Side-chain requirements for a minibinder against a MerR family regulator

A long, largely nonpolar helical surface asks a binder to cover exposed leucines, isoleucines and methionines while accommodating the charged side chains among them and a neighbouring loop. Here that surface belongs to a MerR family transcriptional regulator from Flavobacteriales, and the binder is a 66-residue minibinder that meets it with two helices. All structures and binding effects described here are computed rather than measured.

Target sequence: MESTSLIAIEEICSGHEIEHTMILAMKEFGLIEFVKEGYVDSASLPRIEKIIRFHSELEINFEGIEVILNLLEKMDRMNNELIDLRNKLDALSE

Starting binder: SEPIEQVSIIQEEAREVKEEIIYLAKIINSISPEERKELIKALQEKLNSLKSKAEEIIEEVEENNR

The predicted pose of the binder on its target:
Amino acid sequence: MESTSLIAIEEICSGHEIEHTMILAMKEFGLIEFVKEGYVDSASLPRIEKIIRFHSELEINFEGIEVILNLLEKMDRMNNELIDLRNKLDALSE
Amino acid sequence: SEPIEQVSIIQEEAREVKEEIIYLAKIINSISPEERKELIKALQEKLNSLKSKAEEIIEEVEENNR
């Protein structure tokens, strides 16, 4: 796993108009991890944005959000495997 | 062409499951804890089934290329 850039939690909070305590709660629940104090991997931003949407727009608690994200991530991993398989099959056709 | 067609079918089914997961997220507060557990289990089973189908295709392709 590559971590090439960091995003300050303060930028996420101001950009999405959420309290710093909400990001801390995500971390305490185990939904996200800090790379170092006050920073997350930029690769985590799409996950954080989904958490904010589910929590703020759909009013789903963190327990429900964890379930939804786990399903979506399993789904994404399978899609990646299918893409790799298709690429392998295309190479065999050459 | 059969393996490529099978992958395409799995990809379409996967897209449908993703839509079901999004729908679950939209209704999760409106359904009972028991209904929630049942829907999650059903979605997990669909995902596991799709993974198994994909793994079978991968194994067949690897066997035929030895």

Each variant is built on and compared with the reference, the best design up to that point. Residues belong to the binder unless labelled as the target's.

The N29->D variant looks like a large step backward in predicted binding. N29, in helix 1, hydrogen bonds to the backbone of target L58 and E59, whereas the aspartate variant cannot be placed reliably. Aspartate has a similar shape but lacks the amide donor, and its charge is probably unwelcome near backbone carbonyls.

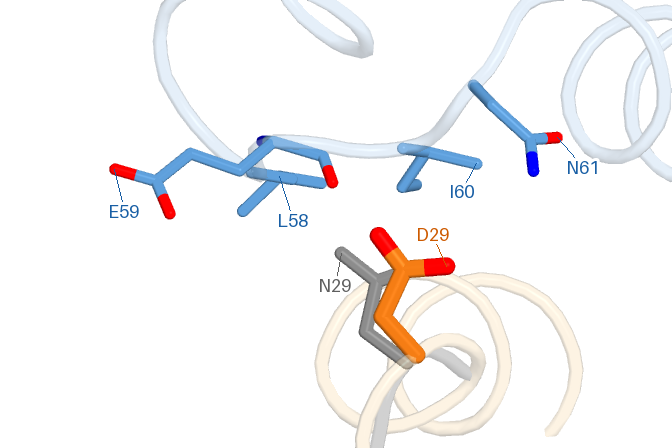
N29->D beside target L58, E59 and I60, with the old side chain gray, the new one orange and target residues blue. Here and below, any dashes link polar atoms that lie close in one sampled model; a bond that most other predictions lack is treated as absent in the text.

With K51->Q/E55->D, predicted binding goes up, and this variant becomes the reference. In helix 2, K51 only grazes target M78 and E81, while Q51 rests against the methionine and hydrogen bonds to the glutamate. E55 has no stable partner, and D55 brings a like charge near target E81. The glutamine is the likelier source of the gain, although neither edit is tested alone.

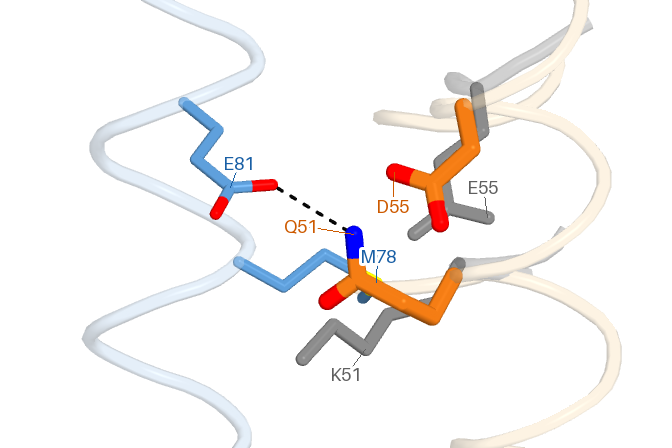
K51->Q/E55->D beside target M78 and E81.

The binder bearing L47->Q is predicted to hold the target better than the reference, and the edit is carried forward. Glutamine keeps the leucine's packing against target K74 and M75 and adds a hydrogen bond to the backbone of target L71. Its methylenes apparently provide enough nonpolar contact while its amide anchors the side chain.

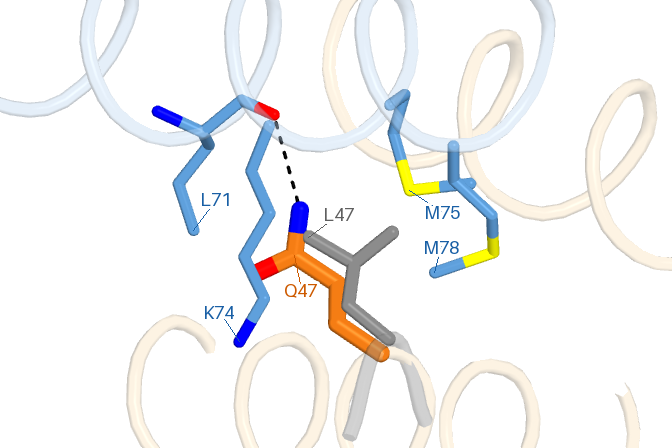
L47->Q among target L71, K74, M75 and M78.

Against the reference, I10->L/I58->K is predicted to leave binding about the same, and it is not adopted. Either residue at position 10 covers target L82. Position 58 trades packing against target L85 for contact and a salt bridge with target E81, possibly an even exchange.

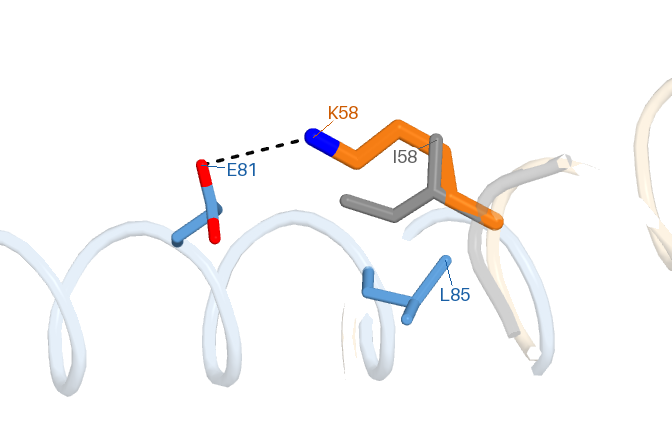
I58->K beside target E81 and L85.

P3->A/L43->Q is expected to lower affinity and is set aside. Position 3 still meets target L89 and position 43 still meets target L71, so the contacts do not explain the loss. Placing an amide against a leucine may carry a desolvation cost, but the two edits are not separated.

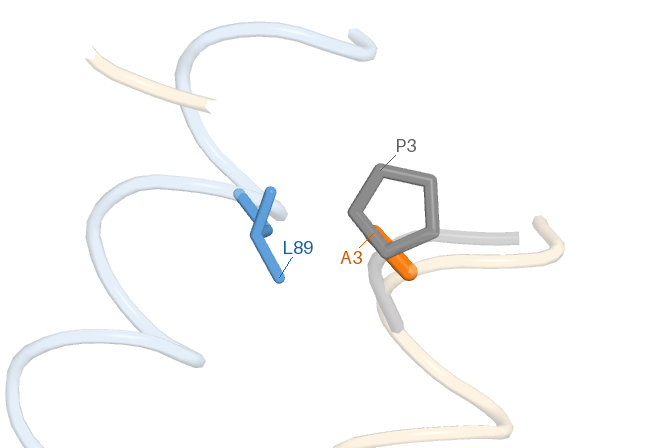
P3->A beside target L89.

Compared with the reference, the P3->I/Q47->L variant binds far more weakly in the model. I3 retains target L89, and L47 lies against target L71, K74 and M75 without the backbone hydrogen bond. Elsewhere, A14 and A54 gain packing, but V7 and I57 lose target L85 and N65 loses target L92. The result agrees with the earlier advantage of Q47, although I3 may contribute.

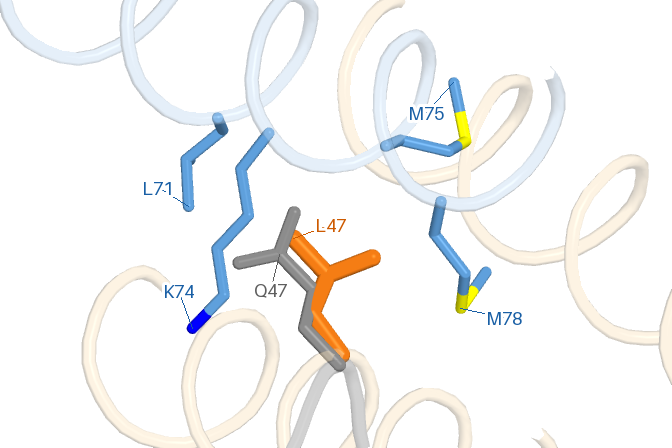
Q47->L among target L71, K74, M75 and M78.

The A25->W/I57->T variant looks like a major setback in the predictions. In the reference, A25 sits against target I68 and I57 against target L85; the variant yields no dependable bound structure. Tryptophan may be too bulky for the alanine's space, and threonine may weaken a nonpolar contact.

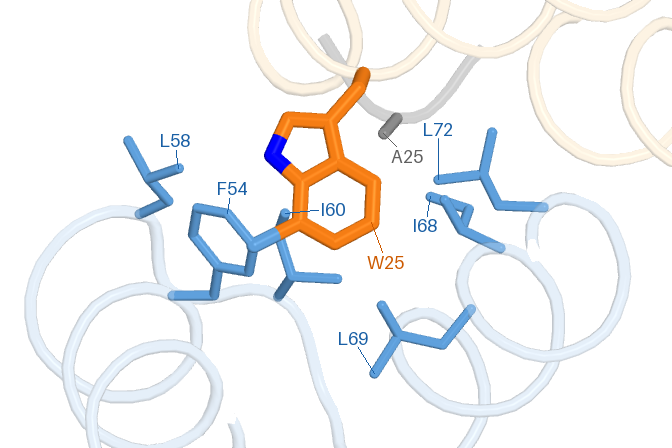
A25->W near target F54, L58, I60 and I68.

With I58->K alone, predicted binding stays roughly level, and the reference stands. The lysine gives up most of the isoleucine's contact with target L85 and this time forms no salt bridge. Packing at position 58 therefore seems dispensable, and the earlier bridge need not have been compensating for anything.

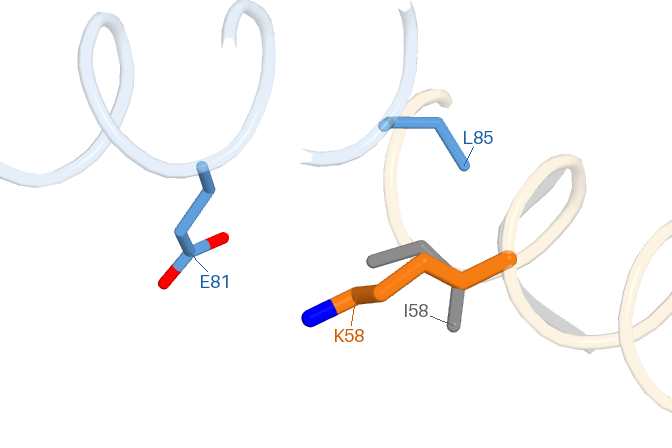
I58->K with target E81 and L85.

The binder bearing I10->H/A14->N/Q51->K is predicted to hold the target far less well than the reference, and its placement is uncertain. The edits put polar groups where I10 meets target L82 and A14 skims target M75, and remove the glutamine that engages target M78 and E81. Any of these could contribute.

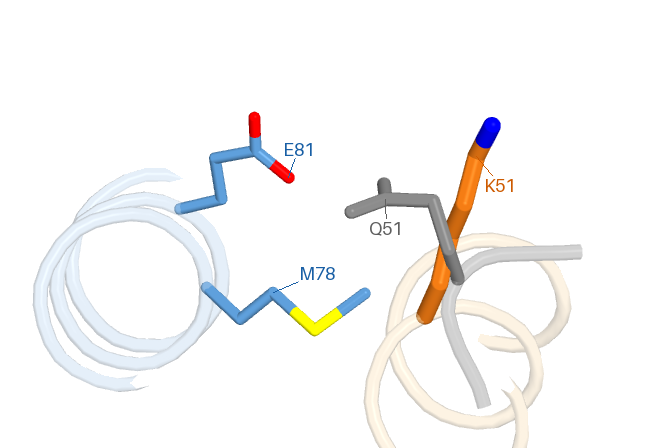
Q51->K beside target M78 and E81.

Against the reference, K26->R/I28->G is predicted to make a much poorer binder. R26 improves on the lysine's marginal contact with target L58, but G28 loses the isoleucine's hold on target I60 in the loop. I21 also gains target I68, while L43 loses target L71. Glycine is the more plausible cause, since it removes a nonpolar side chain and tends to destabilize helices.

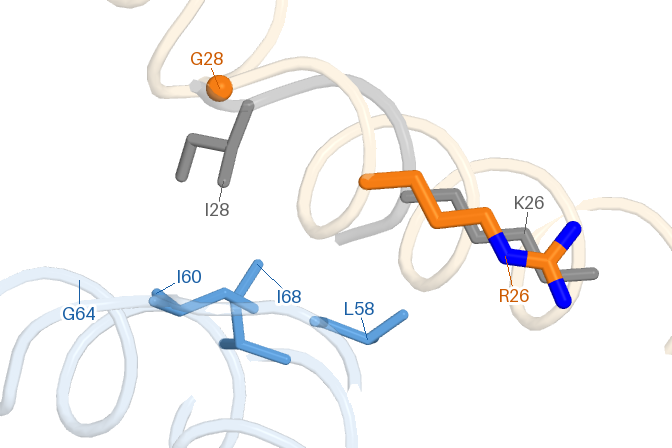
K26->R/I28->G near target L58, I60, G64 and I68.

I21->L/A25->D is expected to lower affinity sharply, and no reliable complex emerges. In the reference, I21 spans target L71, L72 and M75, and A25 faces target I68. Burying a carboxylate there would probably be costly. Both replacements of A25 accompany large losses, suggesting a need for a small nonpolar residue, though neither is tested alone.

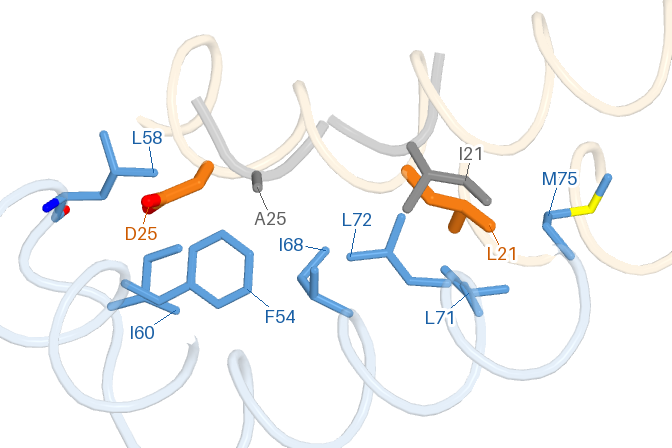
I21->L/A25->D laid onto the earlier design's pose, near target I68, L71, L72 and M75.

Set side by side, the I4->L/L50->I variant and the reference have about the same computed affinity, so the reference is retained. Position 4 keeps target L89 and position 50 keeps target M78. These nonpolar contacts appear to tolerate a change in branching.

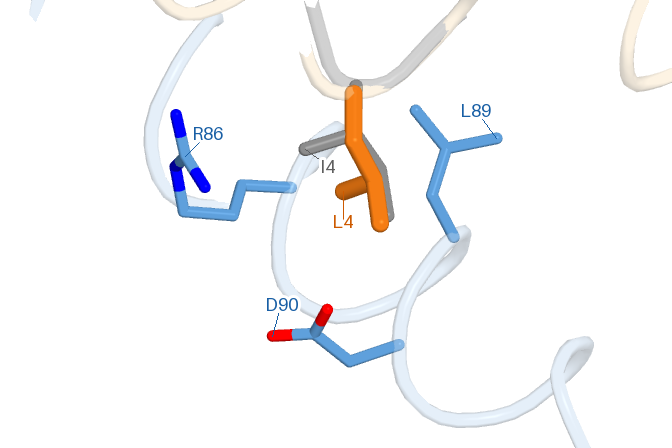
I4->L near target R86, L89 and D90.

The K18->R/I21->T variant looks like a step backward in modelled binding. Arginine preserves the lysine's packing against target L72 and its salt bridge with target D76. T21 keeps target L71 and L72 but exchanges target M75 for I68. A smaller, hydroxyl-bearing side chain in this nonpolar patch is the likelier liability.

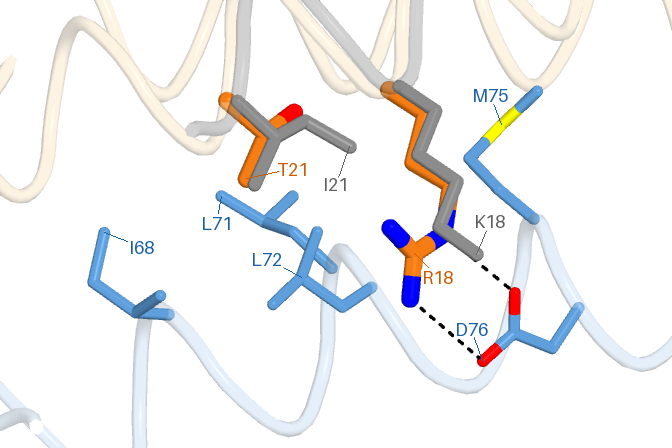
K18->R/I21->T near target I68, L71, L72, M75 and D76.

With N65->M, predicted binding stays about where it is, and the edit is not kept. Methionine maintains the asparagine's contact with target L92 and also reaches target K88. Extra packing from this terminal loop seems to be worth little.

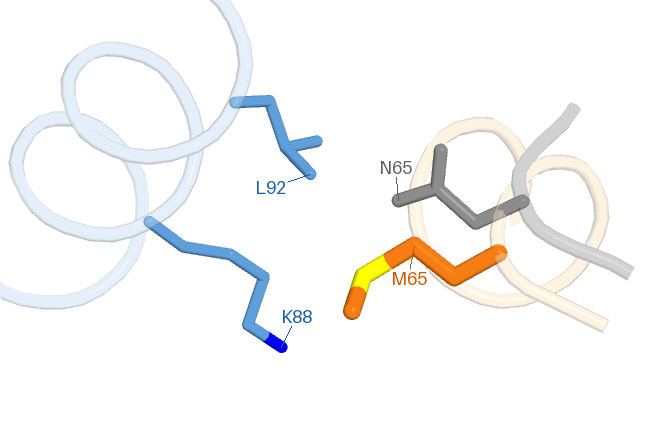
N65->M beside target K88 and L92.

The binder bearing I4->L/I22->L/L24->F is predicted to grip the target better than the reference and replaces it. L4 keeps target L89 and adds target R86, while L22 and F24 retain their predecessors' partners, target L72 and I68 respectively. The aromatic ring may cover its partner more fully. I4->L also appeared in a neutral variant, so the gain can be assigned only to the set.

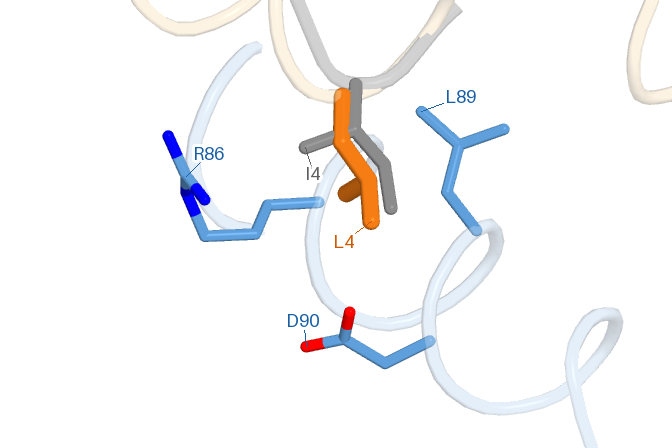
I4->L with target R86, L89 and D90.

Against this reference, V7->L is predicted to leave binding essentially unchanged and is not adopted. Leucine keeps the valine's contacts with target L82 and L85 and extends to target R86. There appears to be room for the extra carbon but little reward for it.

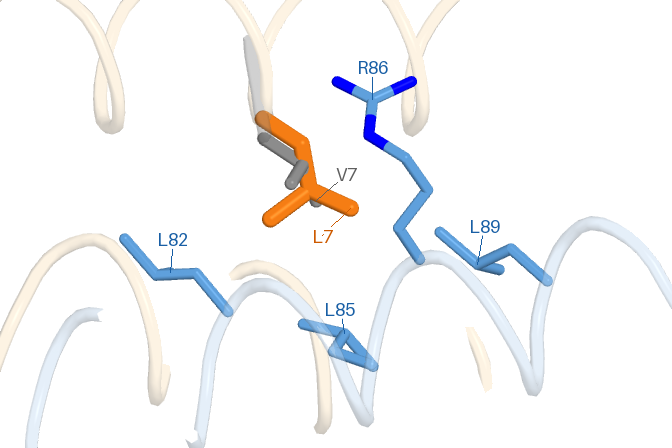
V7->L among target L82, L85, R86 and L89.

L4->I/A54->M is expected to leave affinity about intact, and the reference stands. A54 only brushes target L82 and L85, whereas methionine settles against target M78, E81 and L82. Meanwhile, position 4 loses target R86 and V7 loses target L82. These changes may cancel, or each may matter little.

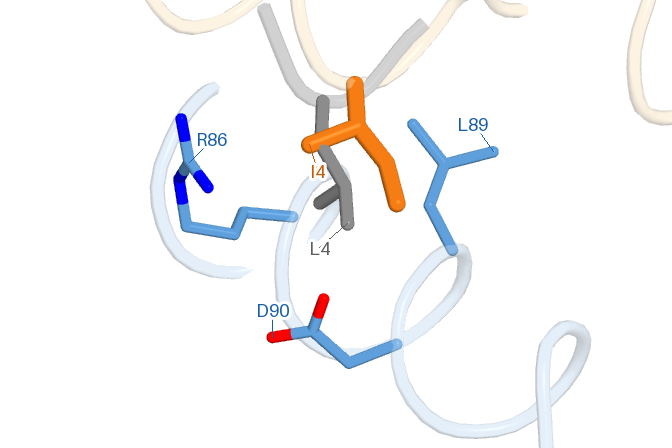
L4->I near target R86, L89 and D90.

Relative to the reference, the P3->L/Q11->R/F24->N variant has far weaker computed binding. L3 still meets target L89. R11 keeps target L82 but replaces a hydrogen bond to target R86 with a nearby like charge, and N24 gives up the ring's contact with target I68. S8 also loses its hydrogen bond to target R86, and V7 its contact with target L82. Repulsion and lost nonpolar cover are both plausible causes.

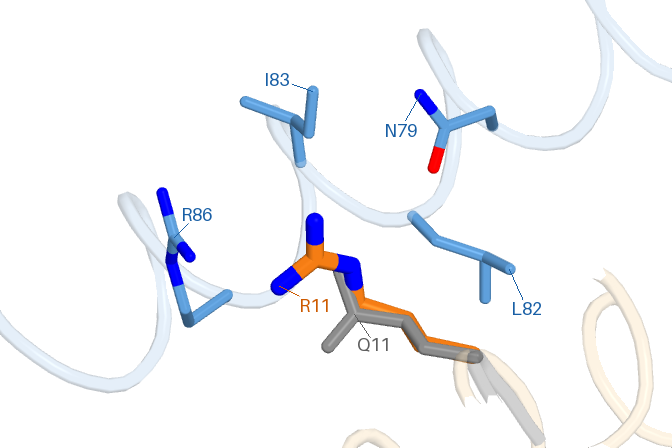
Q11->R among target N79, L82, I83 and R86.

The S8->Q/I21->A variant looks like a large step backward in predicted affinity. Q8 loses the serine's hydrogen bond to target R86. Where I21 covers target L71, L72 and M75, alanine scarcely reaches target I68 and L71. Q47 and A54 gain some packing, but L22 leaves target L72, and the hydrogen bonds from Q47 and N48 to target L71 and K74 disappear. The pair seems to unsettle both helices at the interface.

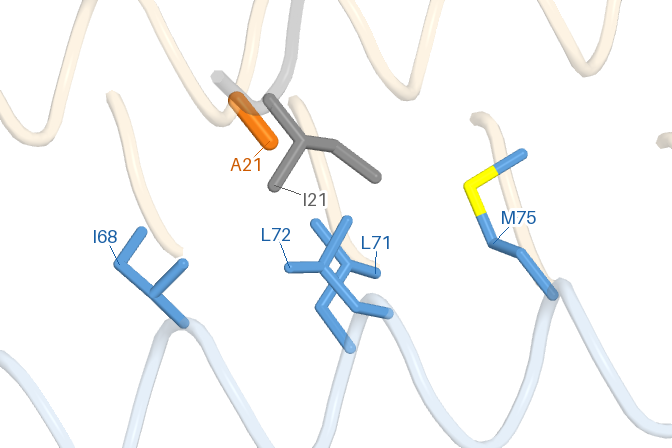
I21->A among target I68, L71, L72 and M75.

The best design carries I4->L/I22->L/L24->F/L47->Q/K51->Q/E55->D. It is predicted to bind far better than the starting binder, and its interface is modelled with confidence.

Final binder: SEPLEQVSIIQEEAREVKEEILYFAKIINSISPEERKELIKALQEKQNSLQSKADEIIEEVEENNR

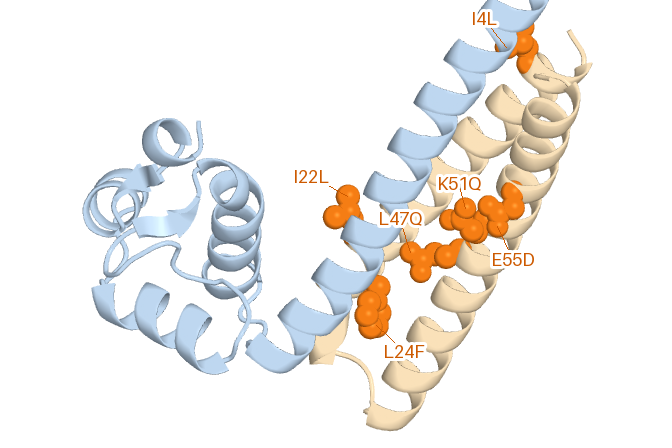
The whole final complex, with the target pale blue, the binder pale orange and side chains that differ from the start as orange spheres.

The predictions favor continuous nonpolar cover along this target. Helix 1 supplies I28 against target I60, F24 and a small A25 against target I68, and I21 and L22 around target L72. Aliphatic residues at 4, 7, 10, 57 and 61 cover target L82, L85 and L89, while L43 and L50 meet target L71 and M78. Conservative swaps at 4, 7, 10 and 50 appear tolerated, as do larger changes at 54, 58 and 65.

Polar groups are favored where they have a partner. Single edits support the amides of N29 and Q47, both bonded to target backbone. Combined edits suggest keeping Q51 for target E81, and S8 and Q11 for target R86, while either basic residue at 18 pairs with target D76. The predictions argue against aspartate at 29 and, less directly, against bulk or charge at 25, small or polar residues at 21, 24 and 28, and a positive charge beside target R86.